# Fitting a minibinder to an AraC-family helix-turn-helix domain

The surface we are covering is mostly helical, with exposed aromatic rings, a stretch of alternating charges and a short polar loop. It belongs to an AraC-family regulatory helix-turn-helix protein from Bacteroidales. Our 68-residue binder lays two helices and their connecting loop across it.

The target: MSSTAYSSTNSTVESNEPVSKVYTYLFNHYKEKITLREIADYVKQNPSALCRYFRQRTDKSIFQCLAEIRVEHACKLLSYSNLSVSQIAYESGYGNVPYFIKQFESVTQHTPKEYRNQIENIK

The starting binder: GEEEEERERKIFKAILELFQILKQFFKKRDRDFAKSKKKVNPGFPSKIVAKIRLKMLLRLARVFLREN

Modelled complex:
């Protein structure tokens, strides 16, 4: 049991927990295009198996979690800049503005325009 | 037994490290925005951002509970 020289790898195995590795990859790459294959290669698992495991453990898809990370970034851009919604979509890793707006609404329950106005709507 | 308890402690420690990683990412993002971008709406923080971050943290805690 404790005889494995891999005890440091046991710490790494818990550091290597697949959901945690997915999140680490997403946080480092969310502004770029991300494919399932890239994530799976990083995690060192089969793409289909990773998707099933991730959904089983989290009740969310990897890409729903990516949307949360991207949308949280977009929220900061809406608060800290006068960038257009199109520019914010791009800066948040989206290549399709209508899709970004849909994802933003799904995560926040508001459009980007409503979100920006609600911060100002303290008035 | 004793081996089970040590494994549970290692798992718990790993989960705490992951929470610290998430906290560092959020902290770095907030710091980068404060430095690199002029804030348009000084009445921040947004409850929506806090909810998104909380969902991420709870999701990780859920992984721990399901592993155990």
């Amino acid at each position: 049991m404790s005889s494995t020289a891999y005890s440091s790898t046991n710490s790494t195995v818990e550091s290597n927990e697949p959901v945690s590795k997915v999140y680490t990859y997403l946080f480092n790459h969310y502004k770029e295009k991300i494919t399932l294959r890239e994530i799976a290669d990083y995690v060192k698992q089969n793409p289909s198996a990773l998707c099933r495991y991730f959904r089983q453990r989290t009740d969310k898809s990897i890409f729903q979690c990516l949307a949360e990370i991207r949308v949280e970034h977009a929220c900061k851009l809406l608060s800290y800049s006068n960038l257009s919604v199109s520019q914010i979509a791009y800066e948040s890793g989206y290549g399709n503005v209508p899709y970004f707006i849909k994802q933003f609404e799904s995560v926040t329950q508001h459009t980007p325009k409503e979100y920006r106005n609600q911060i100002e709507n303290i008035k | 037994g004793e081996e089970e308890e040590e494994r549970e402690r290692k798992i718990f420690k790993a989960i705490l490290e992951l929470f610290q990683i998430l906290k560092q990412f959020f902290k770095k993002r907030d710091r980068d925005f404060a430095k690199s971008k002029k804030k348009v709406n000084p009445g921040f923080p947004s409850k929506i951002v806090a909810k998104i971050r909380l969902k991420m943290l709870l999701r990780l805690a859920r992984v721990f509970l399901r592993e155990n």

Every structure and verdict here is a model's prediction of the interface, and none is a laboratory measurement. Edits always belong to the binder, and each trial builds on the current lead, the best design so far.

## Trial 1

We begin with Lys39Glu/Ile52Val/Arg53Lys. Lys39 rests on target Tyr80, Ile52 lies against target Glu68, Glu72 and Val107, and Arg53 forms a salt bridge with that same Glu72.

The result scores below the starting design, which stays. The model cannot place this binder with confidence, so we have no new contacts to interpret.

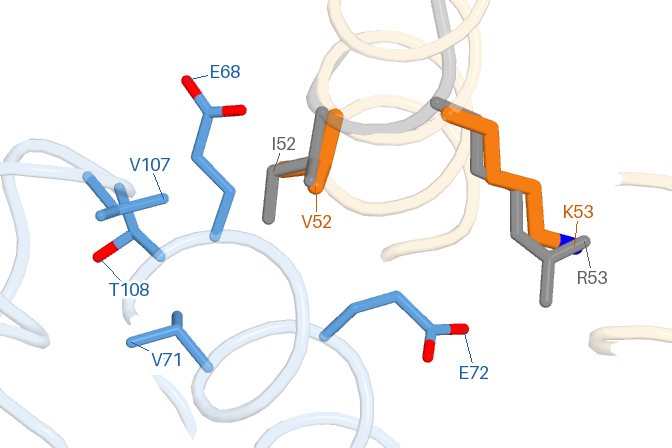
Ile52Val and Arg53Lys near target Glu68, Glu72 and Val107, with old side chains gray, new ones orange and target residues blue. Each close-up shows one of several predicted models, with close polar atoms joined by dashes; the text goes by what most predictions agree on, which may be fewer bonds.

## Trial 2

Asn68Gln lengthens the binder's last residue, which has no lasting contact with the target.

The score is essentially unchanged, and we leave the edit behind. Glutamine finds no partner either.

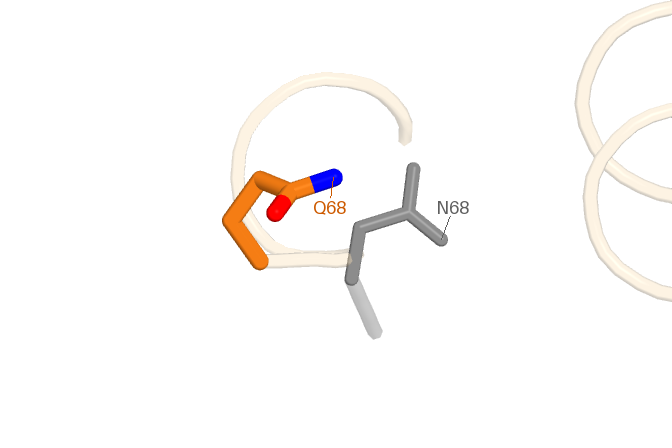
Asn68Gln, with the old binder overlaid on the new pose and no target residue close enough to draw.

## Trial 3

Next comes Phe26Trp/Pro45Asp. Phe26, in the first helix, leans on target Phe27, while Pro45, in the loop, makes no consistent contact.

The pair is predicted to stabilize the complex and becomes the current lead. Trp26 only grazes target Glu72, but Asp45 gains a salt bridge to target Lys76 and a backbone hydrogen bond to target Tyr115. Those bonds may explain the gain, though neither edit is tested alone.

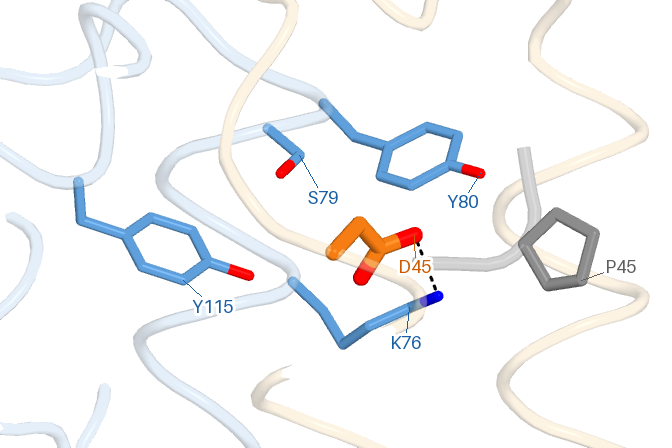
Pro45Asp near target Lys76, Ser79, Tyr80 and Tyr115, with the old binder overlaid.

## Trial 4

In Ile11Leu/Lys38Met/Val63Leu, Ile11 starts against target Glu17, Lys38 brushes target Ser79 and Tyr80, and Val63 contacts target Val19 and Arg57.

This design is inferior by the score and is dropped. Leu63 keeps the same partners, Leu11 loosens, and Met38 settles on target Ser81. Binder residues 40 and 41 lose their backbone hydrogen bonds to target Ser79, a plausible cost.

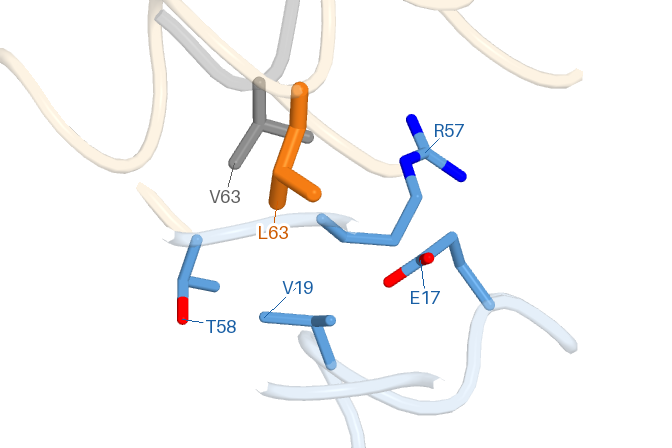
Val63Leu among target Glu17, Val19, Arg57 and Thr58.

## Trial 5

Now take Phe25His/Asn41Val. Phe25 meets target Phe27 and Tyr30, and Asn41 hydrogen-bonds to the target backbone at Leu78, Ser79 and Ser81.

The edits are predicted to impair binding, so the current lead stands. His25 retains only Phe27, and Val41 merely skims target Tyr80. Valine's side chain cannot hydrogen-bond, which probably helps unfasten the loop.

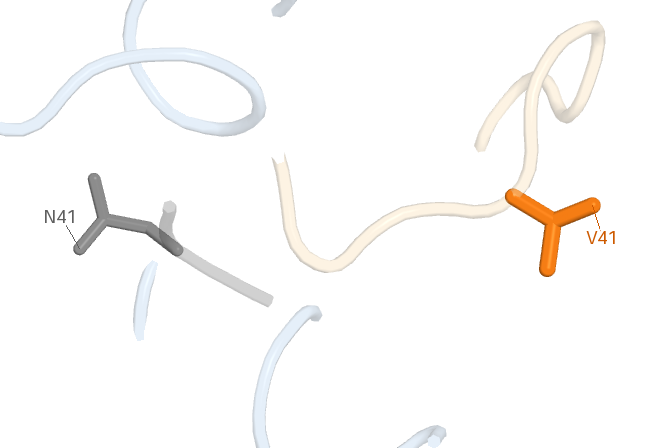
Asn41Val, with the old binder overlaid and no target residue within drawing range.

## Trial 6

Lys10Ile/Lys38Trp/Asp45Tyr replaces three charged residues. Lys10 lightly touches target Ser15, Lys38 brushes target Ser79 and Tyr80, and Asp45 pairs with target Lys76.

It scores far below the current lead, and we discard it. Ile10 has no partner, while Trp38 reaches target Leu77, Ser81 and Leu83. But Tyr45 cannot form the salt bridge, and the loop's backbone bonds to target Ser79 vanish. Added bulk seems a poor trade for those polar links.

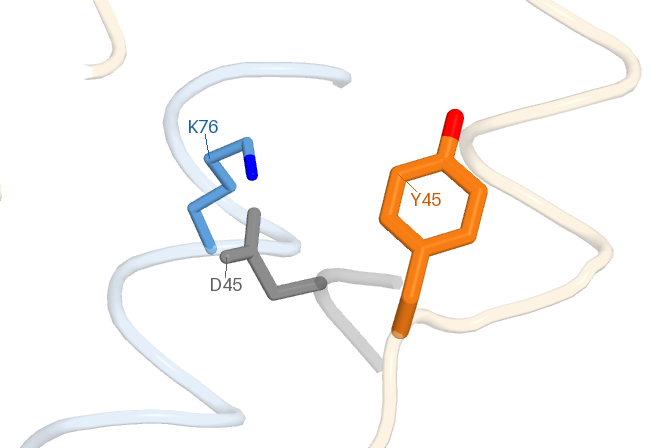
Asp45Tyr beside target Lys76, with the old binder overlaid.

## Trial 7

Consider Phe25Met/Phe33Leu/Arg59Tyr. Phe25 touches target Phe27 and Tyr30, and Phe33 covers target Lys76, Leu77 and Tyr80. In the second helix, Arg59 hydrogen-bonds to target Tyr23 and pairs with target Glu68.

The trio is predicted to destabilize the complex severely and is set aside. Met25 loses Tyr30, Leu33 loses Leu77, and Tyr59 touches only target Lys60. With the loop's backbone bonds gone too, the damage may well be shared.

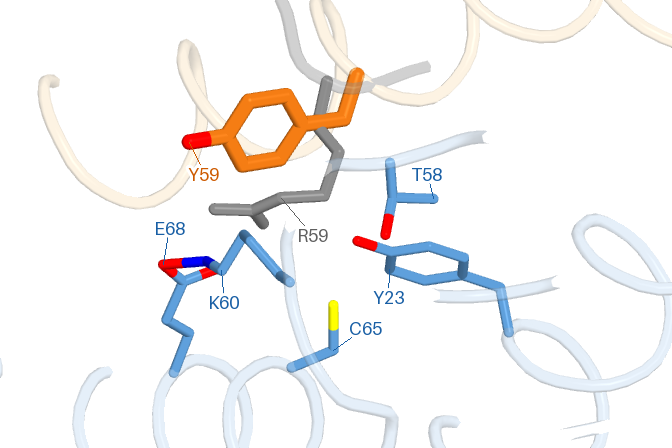
Arg59Tyr amid target Tyr23, Thr58, Lys60, Cys65 and Glu68.

## Trial 8

Leu18Ala trims a first-helix side chain that sits against target Ser20 and Tyr23.

This single edit is far superior by the score and gives us a new current lead. Ala18 makes no steady contact itself, but binder Phe25 now reaches target Thr24, and binder Arg29 hydrogen-bonds to the backbone of target Ile69. Leucine was probably propping the helix away from a better fit.

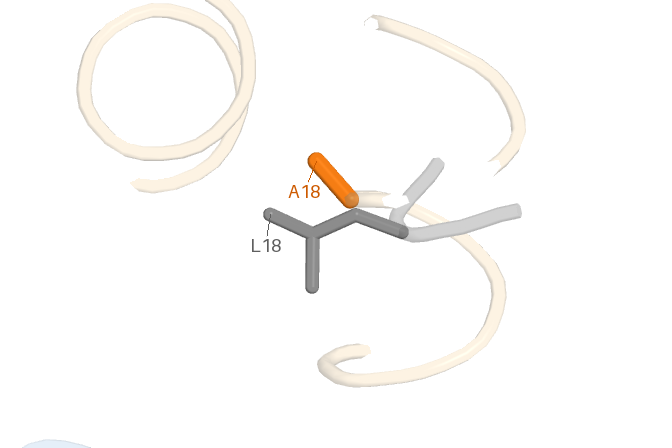
Leu18Ala, with the old binder overlaid and no target residue near enough to show.

## Trial 9

We turn to Ile21Lys/Asn68Gln. Ile21 skims target Val13, Ser15 and Ser20, and Asn68 is free.

The design scores level with the current lead and is not kept. Lys21 hydrogen-bonds to target Ser20 and Thr24, while Gln68 stays unattached. Losses elsewhere, including binder Arg29's bond to target Ile69, may offset the additions.

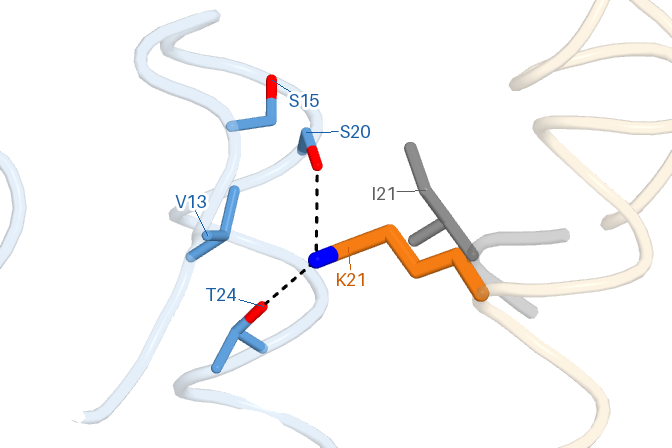
Ile21Lys near target Val13, Ser15, Ser20 and Thr24.

## Trial 10

Phe25His/Ile48Val edits both helices. Phe25 lies on target Thr24 and Phe27, and Ile48 on target Thr108 and Tyr115.

Predicted binding hardly moves, so we keep the current lead. Both replacements hold the same partners, suggesting that a smaller ring and a shorter branched side chain suffice here.

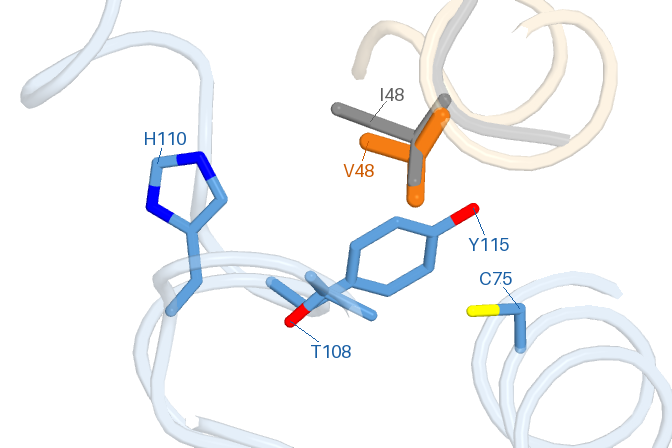
Ile48Val beside target Cys75, Thr108, His110 and Tyr115.

## Trial 11

With Ile21Leu/Arg53His/Phe64Ser, we alter Ile21's light contact around target Ser20, Arg53's salt bridge to target Glu72, and Phe64's packing on target Ser15 and Glu17.

The combination is predicted to impair binding and goes no further. Leu21 stays marginal, His53 offers Glu72 a hydrogen bond instead, and Ser64 loses contact. Giving up either the charge pair or the ring could be responsible.

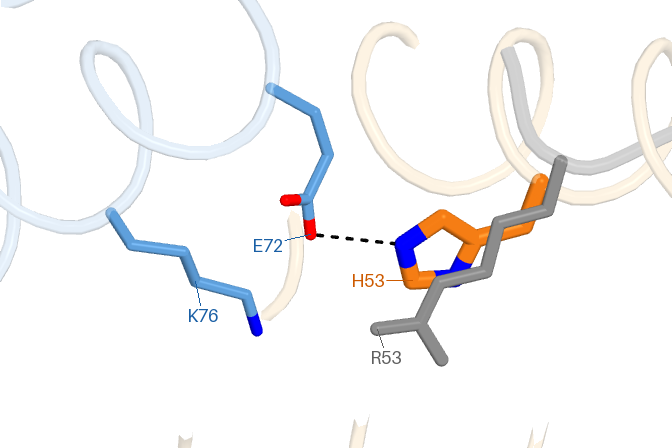
Arg53His facing target Glu72 and Lys76.

## Trial 12

Ala18Met puts a long, flexible side chain where alanine has no regular target contact.

It is far inferior by the score, and alanine stays. Met18 touches target Ser20 and Tyr23, just as leucine did, while the contacts with target Thr24 and Ile69 gained in trial 8 disappear. Both larger residues fare much worse than alanine, which supports the idea of crowding.

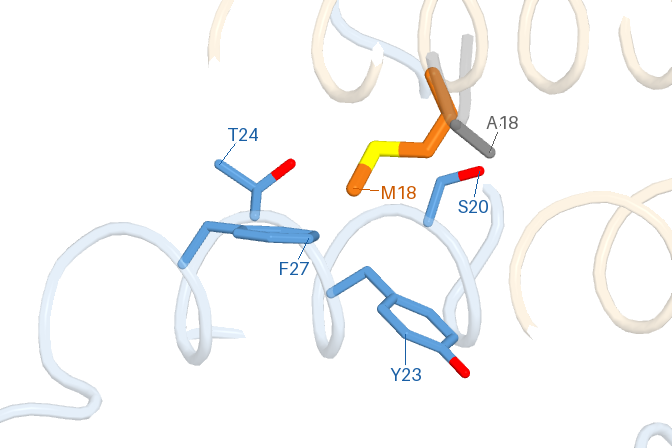
Ala18Met near target Ser20, Tyr23, Thr24 and Phe27, with the old binder overlaid.

## Trial 13

Here is Arg29Glu/Asp45Ser. Arg29 pairs with target Glu72 and hydrogen-bonds to target Tyr30 and Ile69. Asp45 now rests on target Ser79, with its backbone bonded to target Tyr115.

The score holds steady, and neither edit is adopted. Glu29 hydrogen-bonds to target Tyr30 and His73, and Ser45 to target Ser79 and Tyr115. These bonds may compensate for the lost salt bridge.

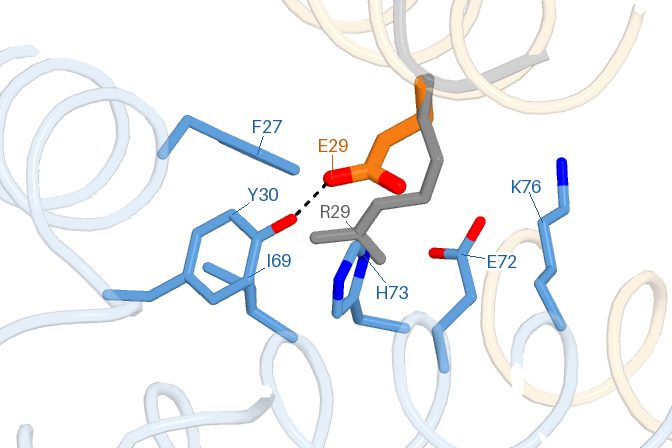
Arg29Glu among target Phe27, Tyr30, Glu72, His73 and Lys76.

## Trial 14

In Glu17Ser/Val40Leu/Phe44Trp, Glu17 begins without a partner, Val40 touches target Tyr80, and Phe44 contacts target His110, Tyr115 and Gln118.

The variant ties with the current lead, which we retain. Ser17 stays free, Leu40 extends to target Ser81 and Asn82, and Trp44 lies on target Gln118 and Glu120. The loop apparently accepts this bulk without profiting from it.

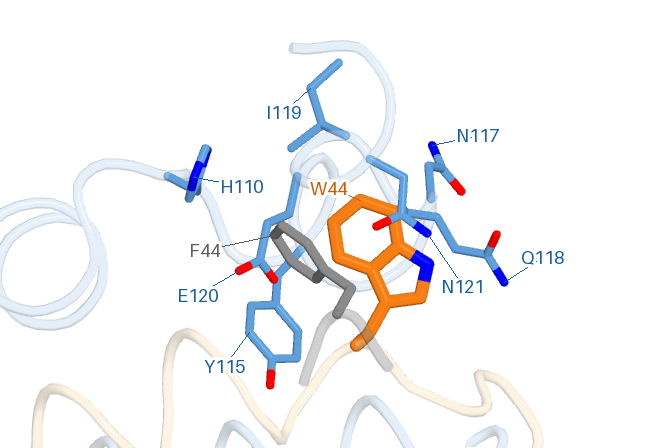
Phe44Trp near target His110, Tyr115, Gln118 and Glu120.

## Trial 15

Next is Leu22Met/Arg29Glu/Asn68Gln. Leu22 presses on target Phe27, Arg29 links target Tyr30, Ile69 and Glu72, and Asn68 touches nothing.

This set is predicted to improve binding and becomes the current lead. Met22 stays on Phe27, Glu29 joins it while bonding to Tyr30, and Gln68 remains free. Binder Lys38 also gains a salt bridge to target Glu91. Since the other two edits appeared in ties, flexible Met22 is a tempting explanation, but no variant isolates it.

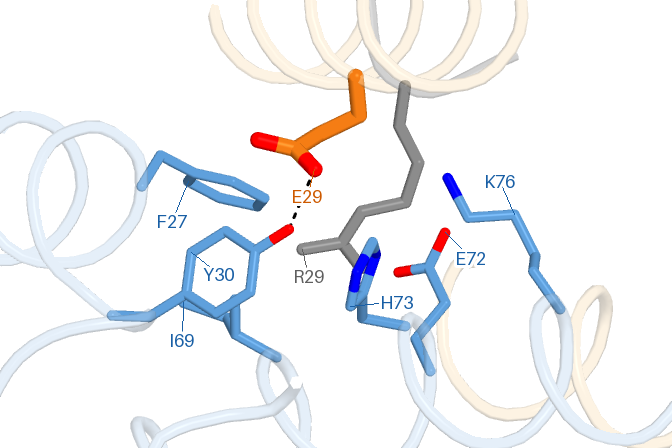
Arg29Glu with target Phe27, Tyr30, Ile69 and Glu72 nearby.

## Trial 16

Now we try Ile21Val/Phe25His/Phe33Asp. Ile21 contacts target Val13, Phe25 spans target Tyr23, Thr24 and Phe27, and Phe33 covers target Lys76, Leu77 and Tyr80.

The design scores below the current lead and is passed over. The binder shifts, placing Val21 on Phe27 and His25 on Phe27 and target Tyr30. Asp33 forms a salt bridge with Lys76 but leaves Leu77, and the charge pair may not repay the lost hydrophobic cover.

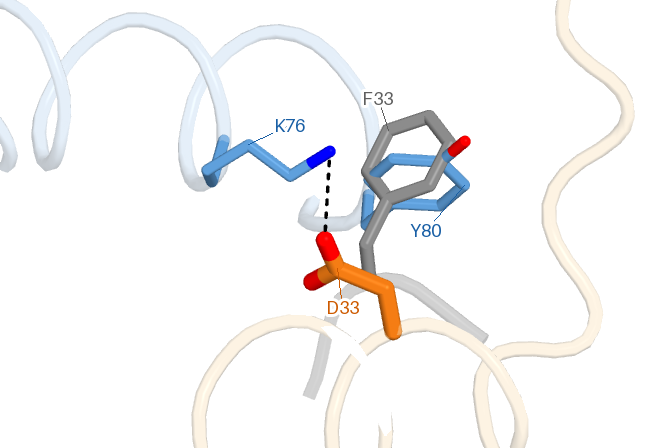
Phe33Asp beside target Lys76 and Tyr80, with the old binder overlaid.

## Trial 17

Consider Phe33Gln/Val40Trp/Met56Ile. Phe33 sits on target Lys76, Leu77 and Tyr80, Val40 bonds backbone to backbone with that tyrosine, and Met56 lies along target Glu68 and Ile69.

These edits are predicted to destabilize the complex greatly, and the current lead remains. Gln33 keeps only Lys76, Trp40 touches Tyr80 without the backbone bond, and Ile56 contacts target Tyr23 instead. Disturbing three neighboring patches together probably explains the size of the loss.

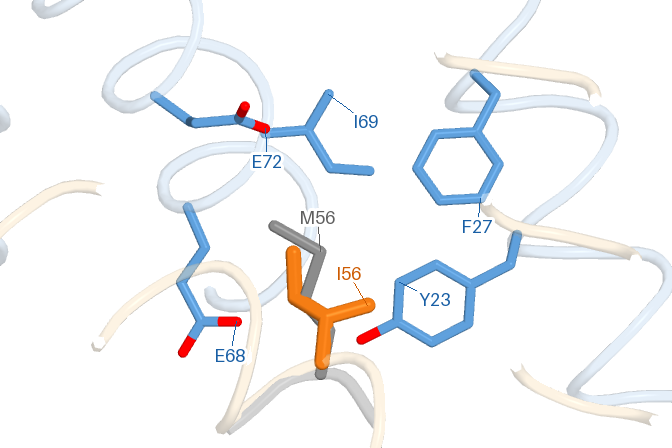
Met56Ile among target Tyr23, Phe27, Glu68, Ile69 and Glu72.

## What this target wants

The best design comes from trial 15. It carries Leu18Ala/Leu22Met/Phe26Trp/Arg29Glu/Pro45Asp/Asn68Gln and scores far above the start, with a confidently predicted interface.

The final binder: GEEEEERERKIFKAILEAFQIMKQFWKKEDRDFAKSKKKVNPGFDSKIVAKIRLKMLLRLARVFLREQ

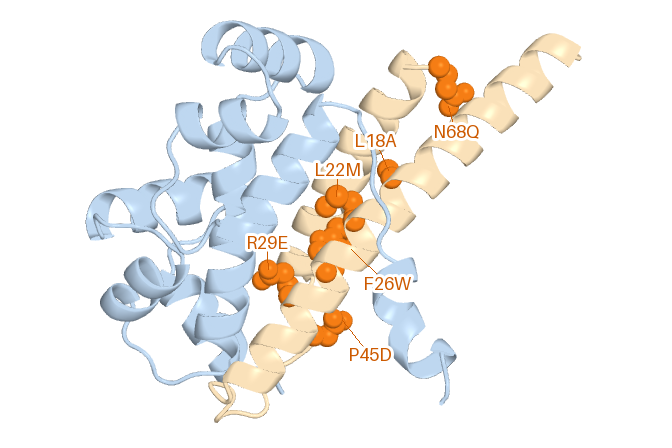
The final complex, with the target pale blue, the binder pale orange and side chains that differ from the start as orange spheres.

Most clearly, the predictions favor a small residue at binder position 18, opposite target Ser20 and Tyr23. Other preferences are less certain because they rest on combined edits.

Along the first helix, they favor hydrophobic or aromatic side chains at 22, 25 and 26 around target Phe27, a hydrogen-bonding residue at 29 for target Tyr30, and phenylalanine at 33 over target Lys76, Leu77 and Tyr80. In the loop, they favor Asn41, a small polar residue at 45, and backbone bonds to the target around Ser79 and Tyr80. Along the second helix, the modelled interface relies on hydrophobic packing at 48, 52, 56 and 63, with Arg53 and Arg59 pairing with target Glu72 and Glu68.

The predictions argue against bulk at 18, replacing Phe33 or either of those arginines, and adding side-chain contacts at the expense of the loop's backbone bonds.